Editing a nanobody against a DUF2693 domain-containing protein

The target is a DUF2693 domain-containing protein from Bacteroidales: MAKEFKNKMRDLMKRAWMLVKVYGFSMADAMKQAWLVLKLKAALKNGIVKFMYAKLNGEVRTAWGTLKEGLIPETKGTERKKNESLVTYYDNEKQAYRSFKVANLIKIG

The starting nanobody, numbered sequentially rather than by an antibody scheme: ELQLVESGGGLVQAGGSLTVSCAASGRSIEYQYMAWSRQAPGKERELVAGIFLNGGTRYADTVKGRFTISRDNAKNTLYLQMNSLKPEDTAMYYCAAGSNGGFKSLSSFKYWGQGTQVTVSG

Predicted structure:
Amino acid sequence: MAKEFKNKMRDLMKRAWMLVKVYGFSMADAMKQAWLVLKLKAALKNGIVKFMYAKLNGEVRTAWGTLKEGLIPETKGTERKKNESLVTYYDNEKQAYRSFKVANLIKIG
Amino acid sequence: ELQLVESGGGLVQAGGSLTVSCAASGRSIEYQYMAWSRQAPGKERELVAGIFLNGGTRYADTVKGRFTISRDNAKNTLYLQMNSLKPEDTAMYYCAAGSNGGFKSLSSFKYWGQGTQVTVSG
């Protein structure tokens, strides 16, 4: 639907601007990074996805994660604040939710 | 733990060129946010050049066009090529590594080397 595409593009631009303002990315690099994050979030909703990111301590994690309904715990939601600088996923290996910085996503697959 | 050791500093004439190196050990720098900073006598430390996880680079306005940051993943080494050096570039140059990818604040960096002195005369 055209509305869903417009919403995706708005989120993309919001994330790109955050990367420029907070992290000092060039707009070109910020767009590239924001697009990579958009692709990951879409893939996470469809199944278990392999991806790589840098942890805050600098170590690289290769993770298999998901946000697909039916593959994540059936728990009552808790109040939580969205942080546009983070990606949250259910880590299939760790059997827990994990988050990482948007700027630290390395690749999908 | 990631350890960083700078080298290649020295005395150089104004207008000359110099490359400083930062050898990393304990961890690969392939997907590491890394930067060079410098501290001149009596001045605060300042960011000079940074290289993001995706390979993108940023430079302080005072060095843009003259300095180039790069890395060699096979040698696990970060470089700063400095051309058209000026006396104002005289400083201790420090290699730094962090995980958040920002080119805004020194607080972004957890790992630091001991520095290598660059002195530009003339």

All structures and binding outcomes here are computed predictions, and none has been measured.

What does K104T, in the binder's CDR3, do to the starting design?

Prediction: The ranking hardly moves, so the start remains the working design. Lysine hydrogen-bonds to the backbone of target K21 and lies against Y23. Threonine bonds to the backbone of target V22 instead, which may be an even trade.

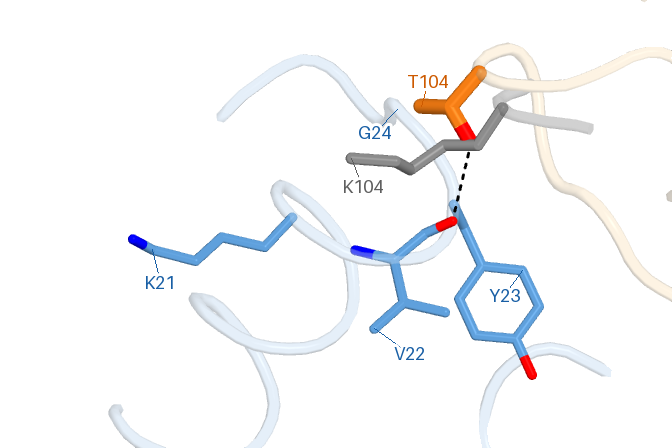
K104T beside target K21, V22, Y23 and G24, with the old side chain gray, the new one orange and target residues blue. Here and below, any dashes link polar atoms that lie close in one sampled model; a bond that most other predictions lack is treated as absent in the text.

How does R58T in CDR2 fare?

Prediction: It outperforms the start in silico and is carried forward. Arginine's hydrogen bond to the backbone of target G24 disappears, threonine makes no lasting contact in this model, and binder S99 loses its hold on target L56. These losses do not explain the gain.

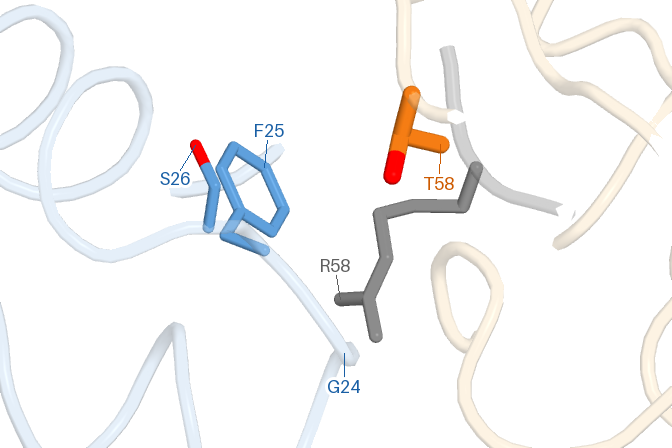
R58T near target G24, F25 and S26.

What follows from Y33H in CDR1?

Prediction: This edit is expected to help, and it joins the working design. Tyrosine rests on target F25 and bonds to the backbone of A103, whereas histidine rests on A103 and bonds to N104. The smaller polar ring may suit this spot better. Elsewhere, binder F52 gains contact with target Y23, while binder F103 and K104 lose their bonds to the target backbone.

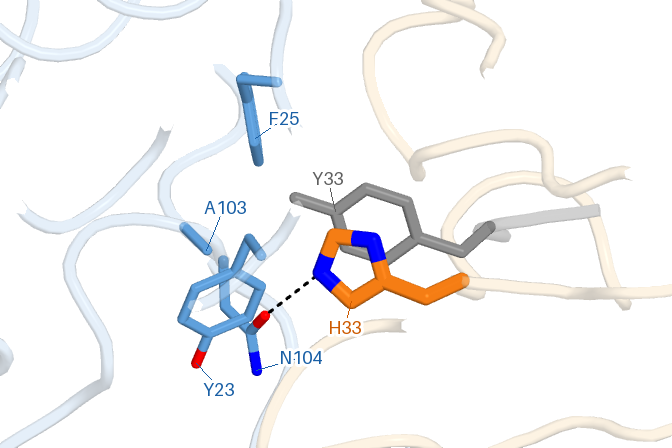
Y33H among target Y23, F25, A103 and N104.

Does S28T in CDR1 make a difference?

Prediction: The design ranks about the same, and serine stays. Neither side chain steadily engages the target, and although binder F103 regains its backbone bond with target Y23, no clear benefit follows.

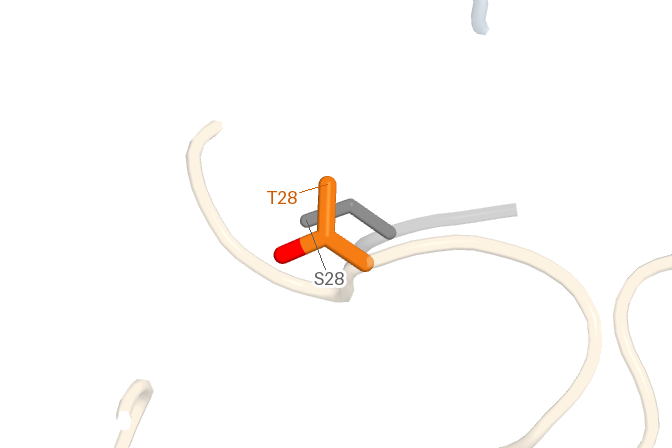
S28T, with no target residue close enough to draw.

What happens with G56K in CDR2?

Prediction: It ranks far worse and is dropped. Glycine only grazes target D29, and with lysine the binder cannot be placed reliably on the target. A lysine near an aspartate looks attractive, but the loop may need glycine's small size or backbone freedom.

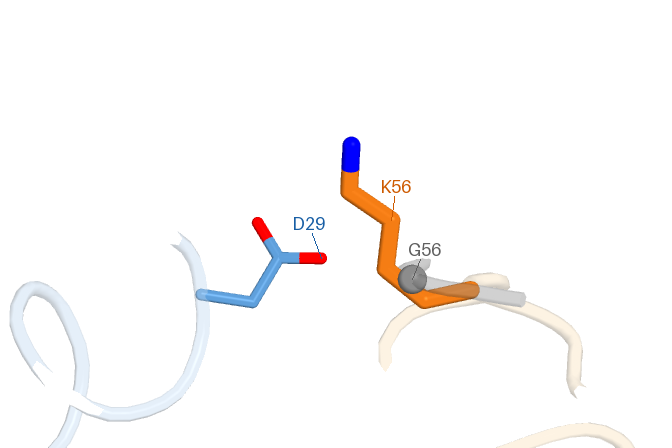
G56K near target D29.

How does H33W in CDR1 compare with the working design?

Prediction: Tryptophan underperforms in silico, so histidine remains. The larger ring keeps the contact with target A103 and the bond to N104, and also reaches Y23 and F25. Around it, binder Y31 and F103 gain contacts, but binder F52, N100 and K104 lose their packing against target Y23, L56 and V22, respectively. The added bulk may unsettle its neighbours.

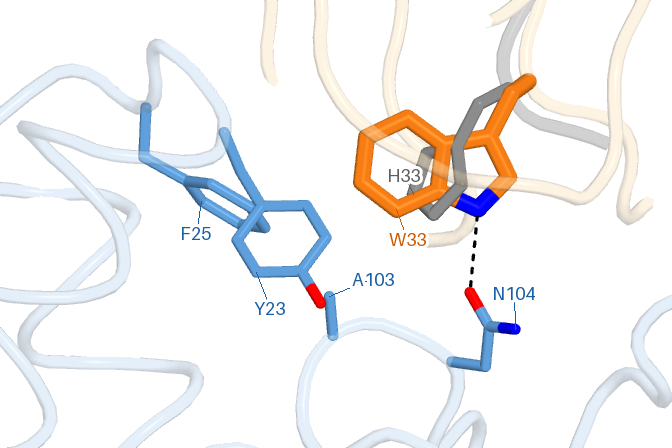
H33W among target Y23, F25, A103 and N104.

What is the effect of F109Y in CDR3?

Prediction: The design ranks better and becomes the working design. Neither ring has a stable contact with the target. However, binder S99 now lies against target L56 and bonds through its backbone to N104, and binder F103 recovers its backbone bond with target Y23. The added hydroxyl may act indirectly, by shaping CDR3.

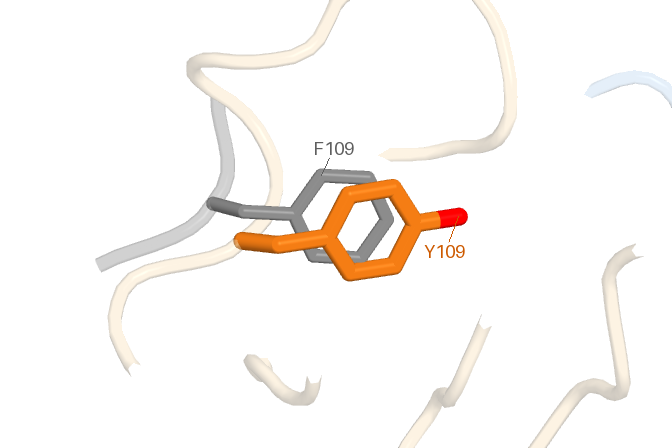
F109Y, with no target residue within drawing range.

And what of the same substitution in CDR2, F52Y?

Prediction: It is expected to hurt badly and is not kept. Phenylalanine sits against target Y23, G24 and F25. Tyrosine hydrogen-bonds to their backbones but stays packed only against F25. Burying a hydroxyl here may cost more than those bonds return.

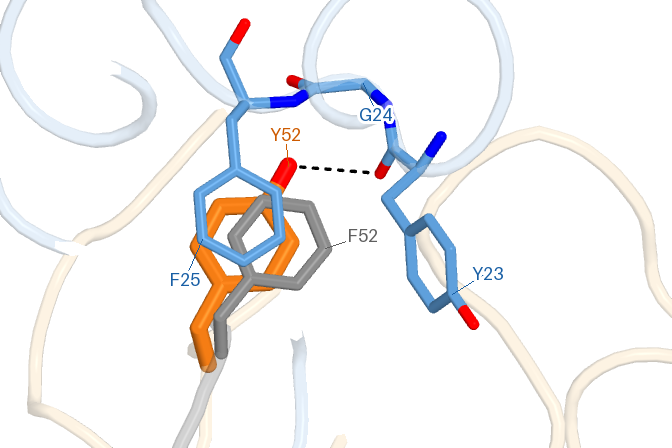
F52Y beside target Y23, G24 and F25.

Where does K104D in CDR3 rank?

Prediction: It ranks worse, and lysine is retained. In the working design lysine leans on target V22, which aspartate only brushes. The shorter reach or the negative charge could be responsible, though the earlier tolerance of threonine points toward charge.

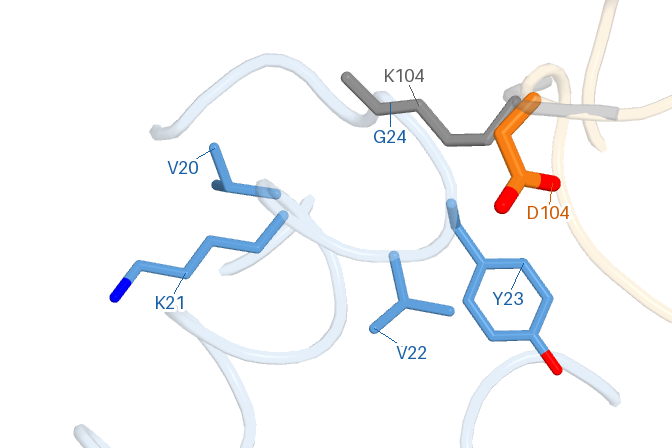
K104D near target V20, K21, V22, Y23 and G24.

What comes of N100S in CDR3?

Prediction: Serine outperforms asparagine in silico and is adopted. Both make only glancing contact with target L56 and K101, and serine also skims Y23, while binder K104 loosens from target V22. A smaller residue may sit more easily in the loop, but the contacts offer no clear reason.

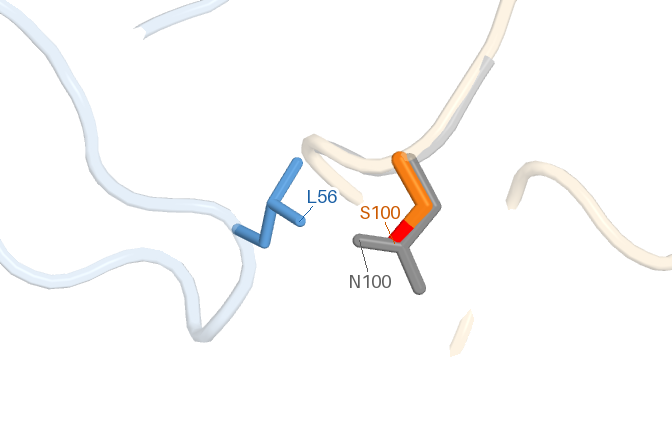
N100S beside target L56.

With S100 in the binder, how does F52Y fare?

Prediction: Again it ranks far worse, and phenylalanine stays. Tyrosine bonds to the backbones of target Y23, G24 and F25, this time while resting against both Y23 and F25. The repeated result suggests that the hydroxyl itself is poorly accommodated.

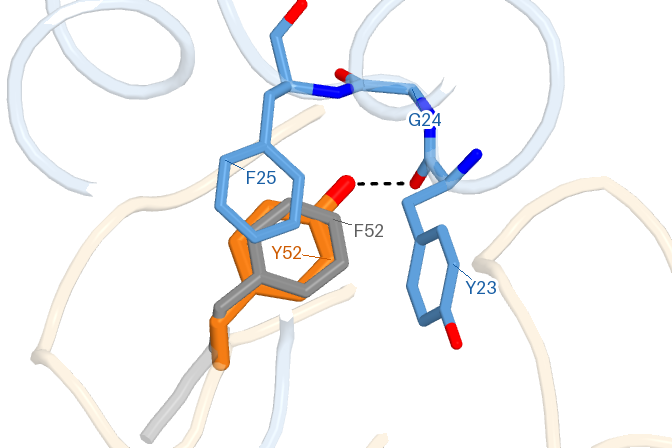
F52Y with target Y23, G24 and F25 alongside.

What does K104E in CDR3 do?

Prediction: It underperforms in silico by a wide margin and is discarded. Lysine now only skirts target V20, K21, V22 and G24, and glutamate skirts K21 and V22. Such faint contacts do not account for so large a drop. Taken with aspartate and threonine, the result suggests that negative charge is unwelcome here.

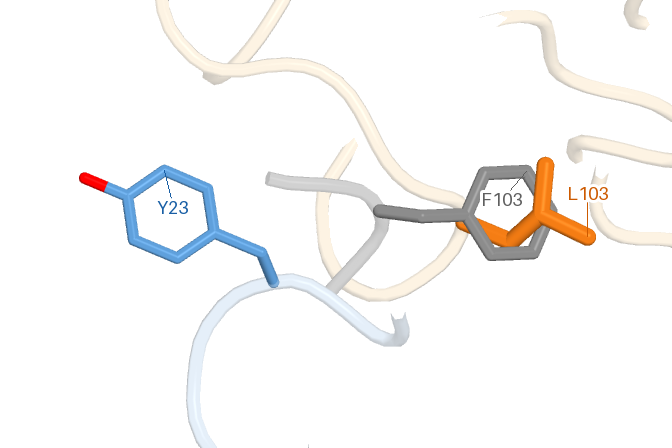
K104E near target V20, K21, V22 and G24.

Does T57L in CDR2 shift the ranking?

Prediction: No real change is expected, so threonine is left in place. Either residue makes only passing contact with target D29, which probably gives leucine's hydrophobic side chain little to work with.

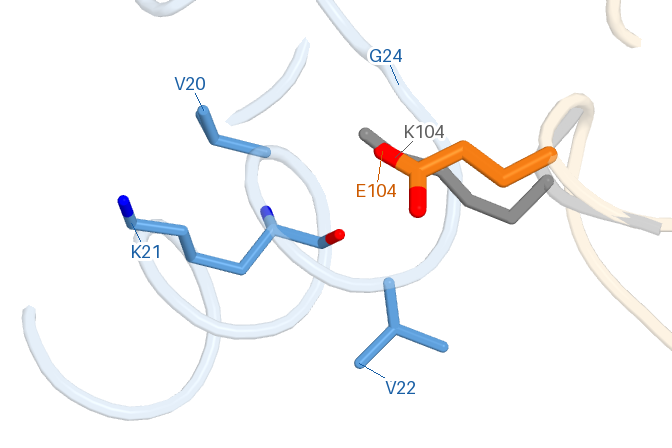
: see below



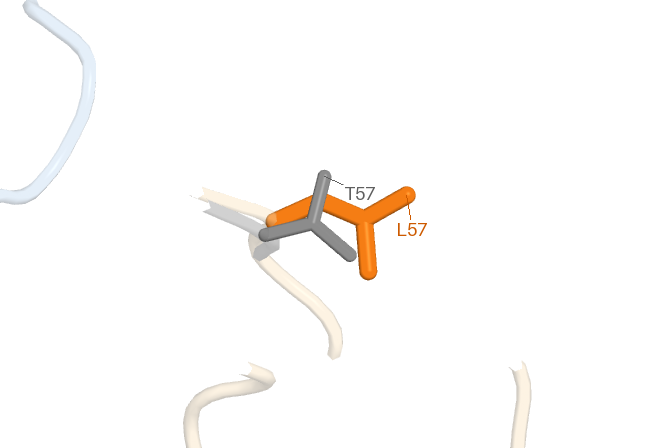
T57L, with no target residue near enough to show.

How does the design respond to S99A in CDR3?

Prediction: The edit is expected to hurt and is set aside. Alanine preserves both the packing against target L56 and the backbone bond to target N104, but binder R27 no longer lies against target G58. The serine hydroxyl may help position the loops, though its direct contacts do not show this.

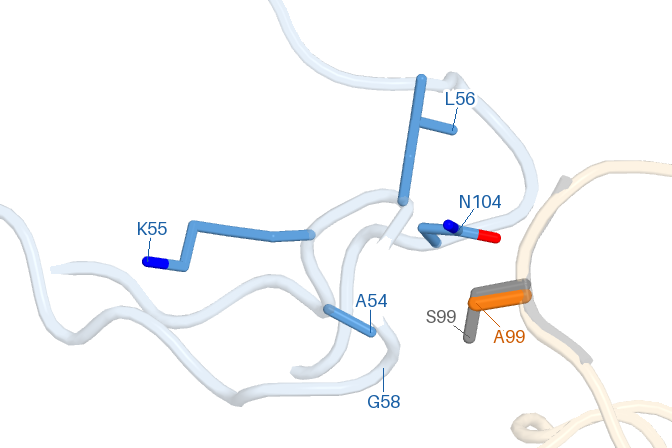
S99A among target A54, K55, L56, G58 and N104.

What results from Y31R in CDR1?

Prediction: Arginine ranks worse, so tyrosine is kept. The ring covers a hydrophobic patch formed by target M52, V60 and I106. Arginine reaches V60 and I106 but misses M52, and a flexible, charged side chain probably suits this surface less well. Renewed packing of binder K104 against target V22 does not make up for it.

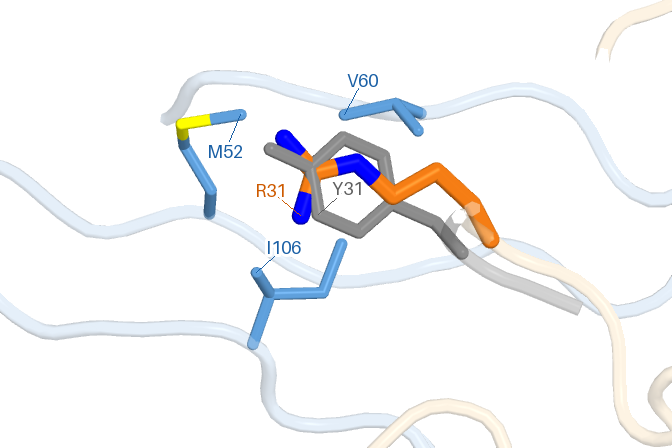
Y31R beside target M52, V60 and I106.

Where does G102M in CDR3 leave the design?

Prediction: It ranks about level, and glycine remains. Methionine settles against target V22 and Y23, which glycine hardly reaches. Binder S99 and K104 also gain contacts, while binder Q32 loses its bond to the backbone of target G58. The gains and the loss may offset each other.

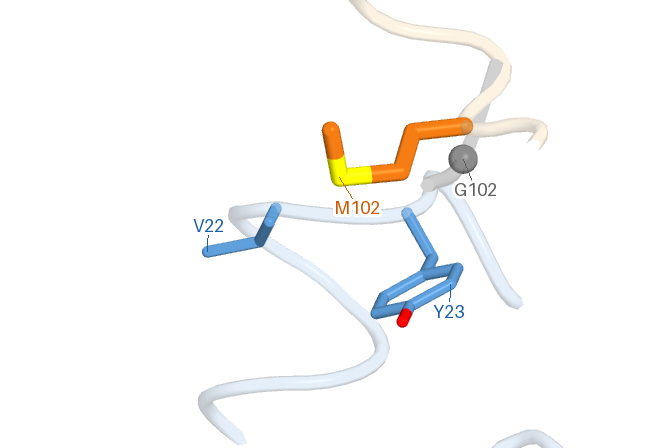
G102M beside target V22 and Y23.

The best design overall carries Y33H/R58T/N100S/F109Y and ranks far better than the start, with a confidently predicted interface: ELQLVESGGGLVQAGGSLTVSCAASGRSIEYQHMAWSRQAPGKERELVAGIFLNGGTTYADTVKGRFTISRDNAKNTLYLQMNSLKPEDTAMYYCAAGSSGGFKSLSSYKYWGQGTQVTVSG

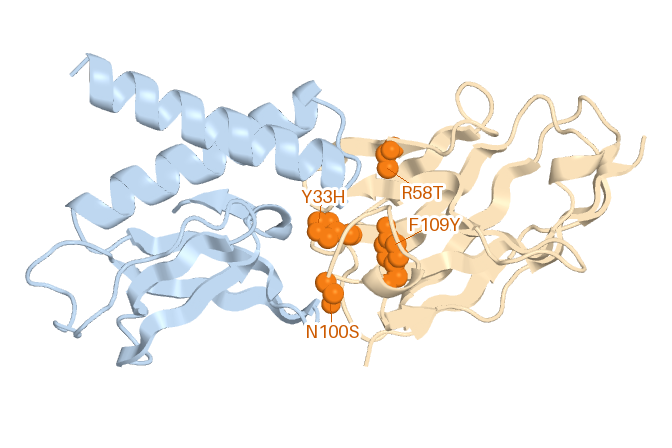
The final complex, with the target pale blue, the binder pale orange and side chains that differ from the start as orange spheres.

Against this target, the predictions favor aromatic side chains at binder positions 31, 52 and 103. Y31 covers target M52, V60 and I106, F52 lays a ring with no hydroxyl against target Y23, G24 and F25, and F103 pairs its backbone with that of target Y23. At binder position 33 they favor a compact polar ring, with histidine meeting target A103 and N104, and at 99 serine over alanine beside target L56.

In the final model, binder L53 adds packing against target N104 and I106. Hydrogen bonds run from binder R27, Q32, N54 and T58 to target N57, G58, Q33 and G24, respectively, although the T58 bond is absent when that edit first appears. Binder S100 and Y109 are favored despite little or no direct contact.

The predictions disfavor acidic residues at binder position 104, lysine in place of G56, tyrosine at 52, leucine at 103, arginine at 31 and larger rings at 33. They reward extra contacts less reliably than one might guess, so each edit is best judged together with what it does to the neighbouring loops.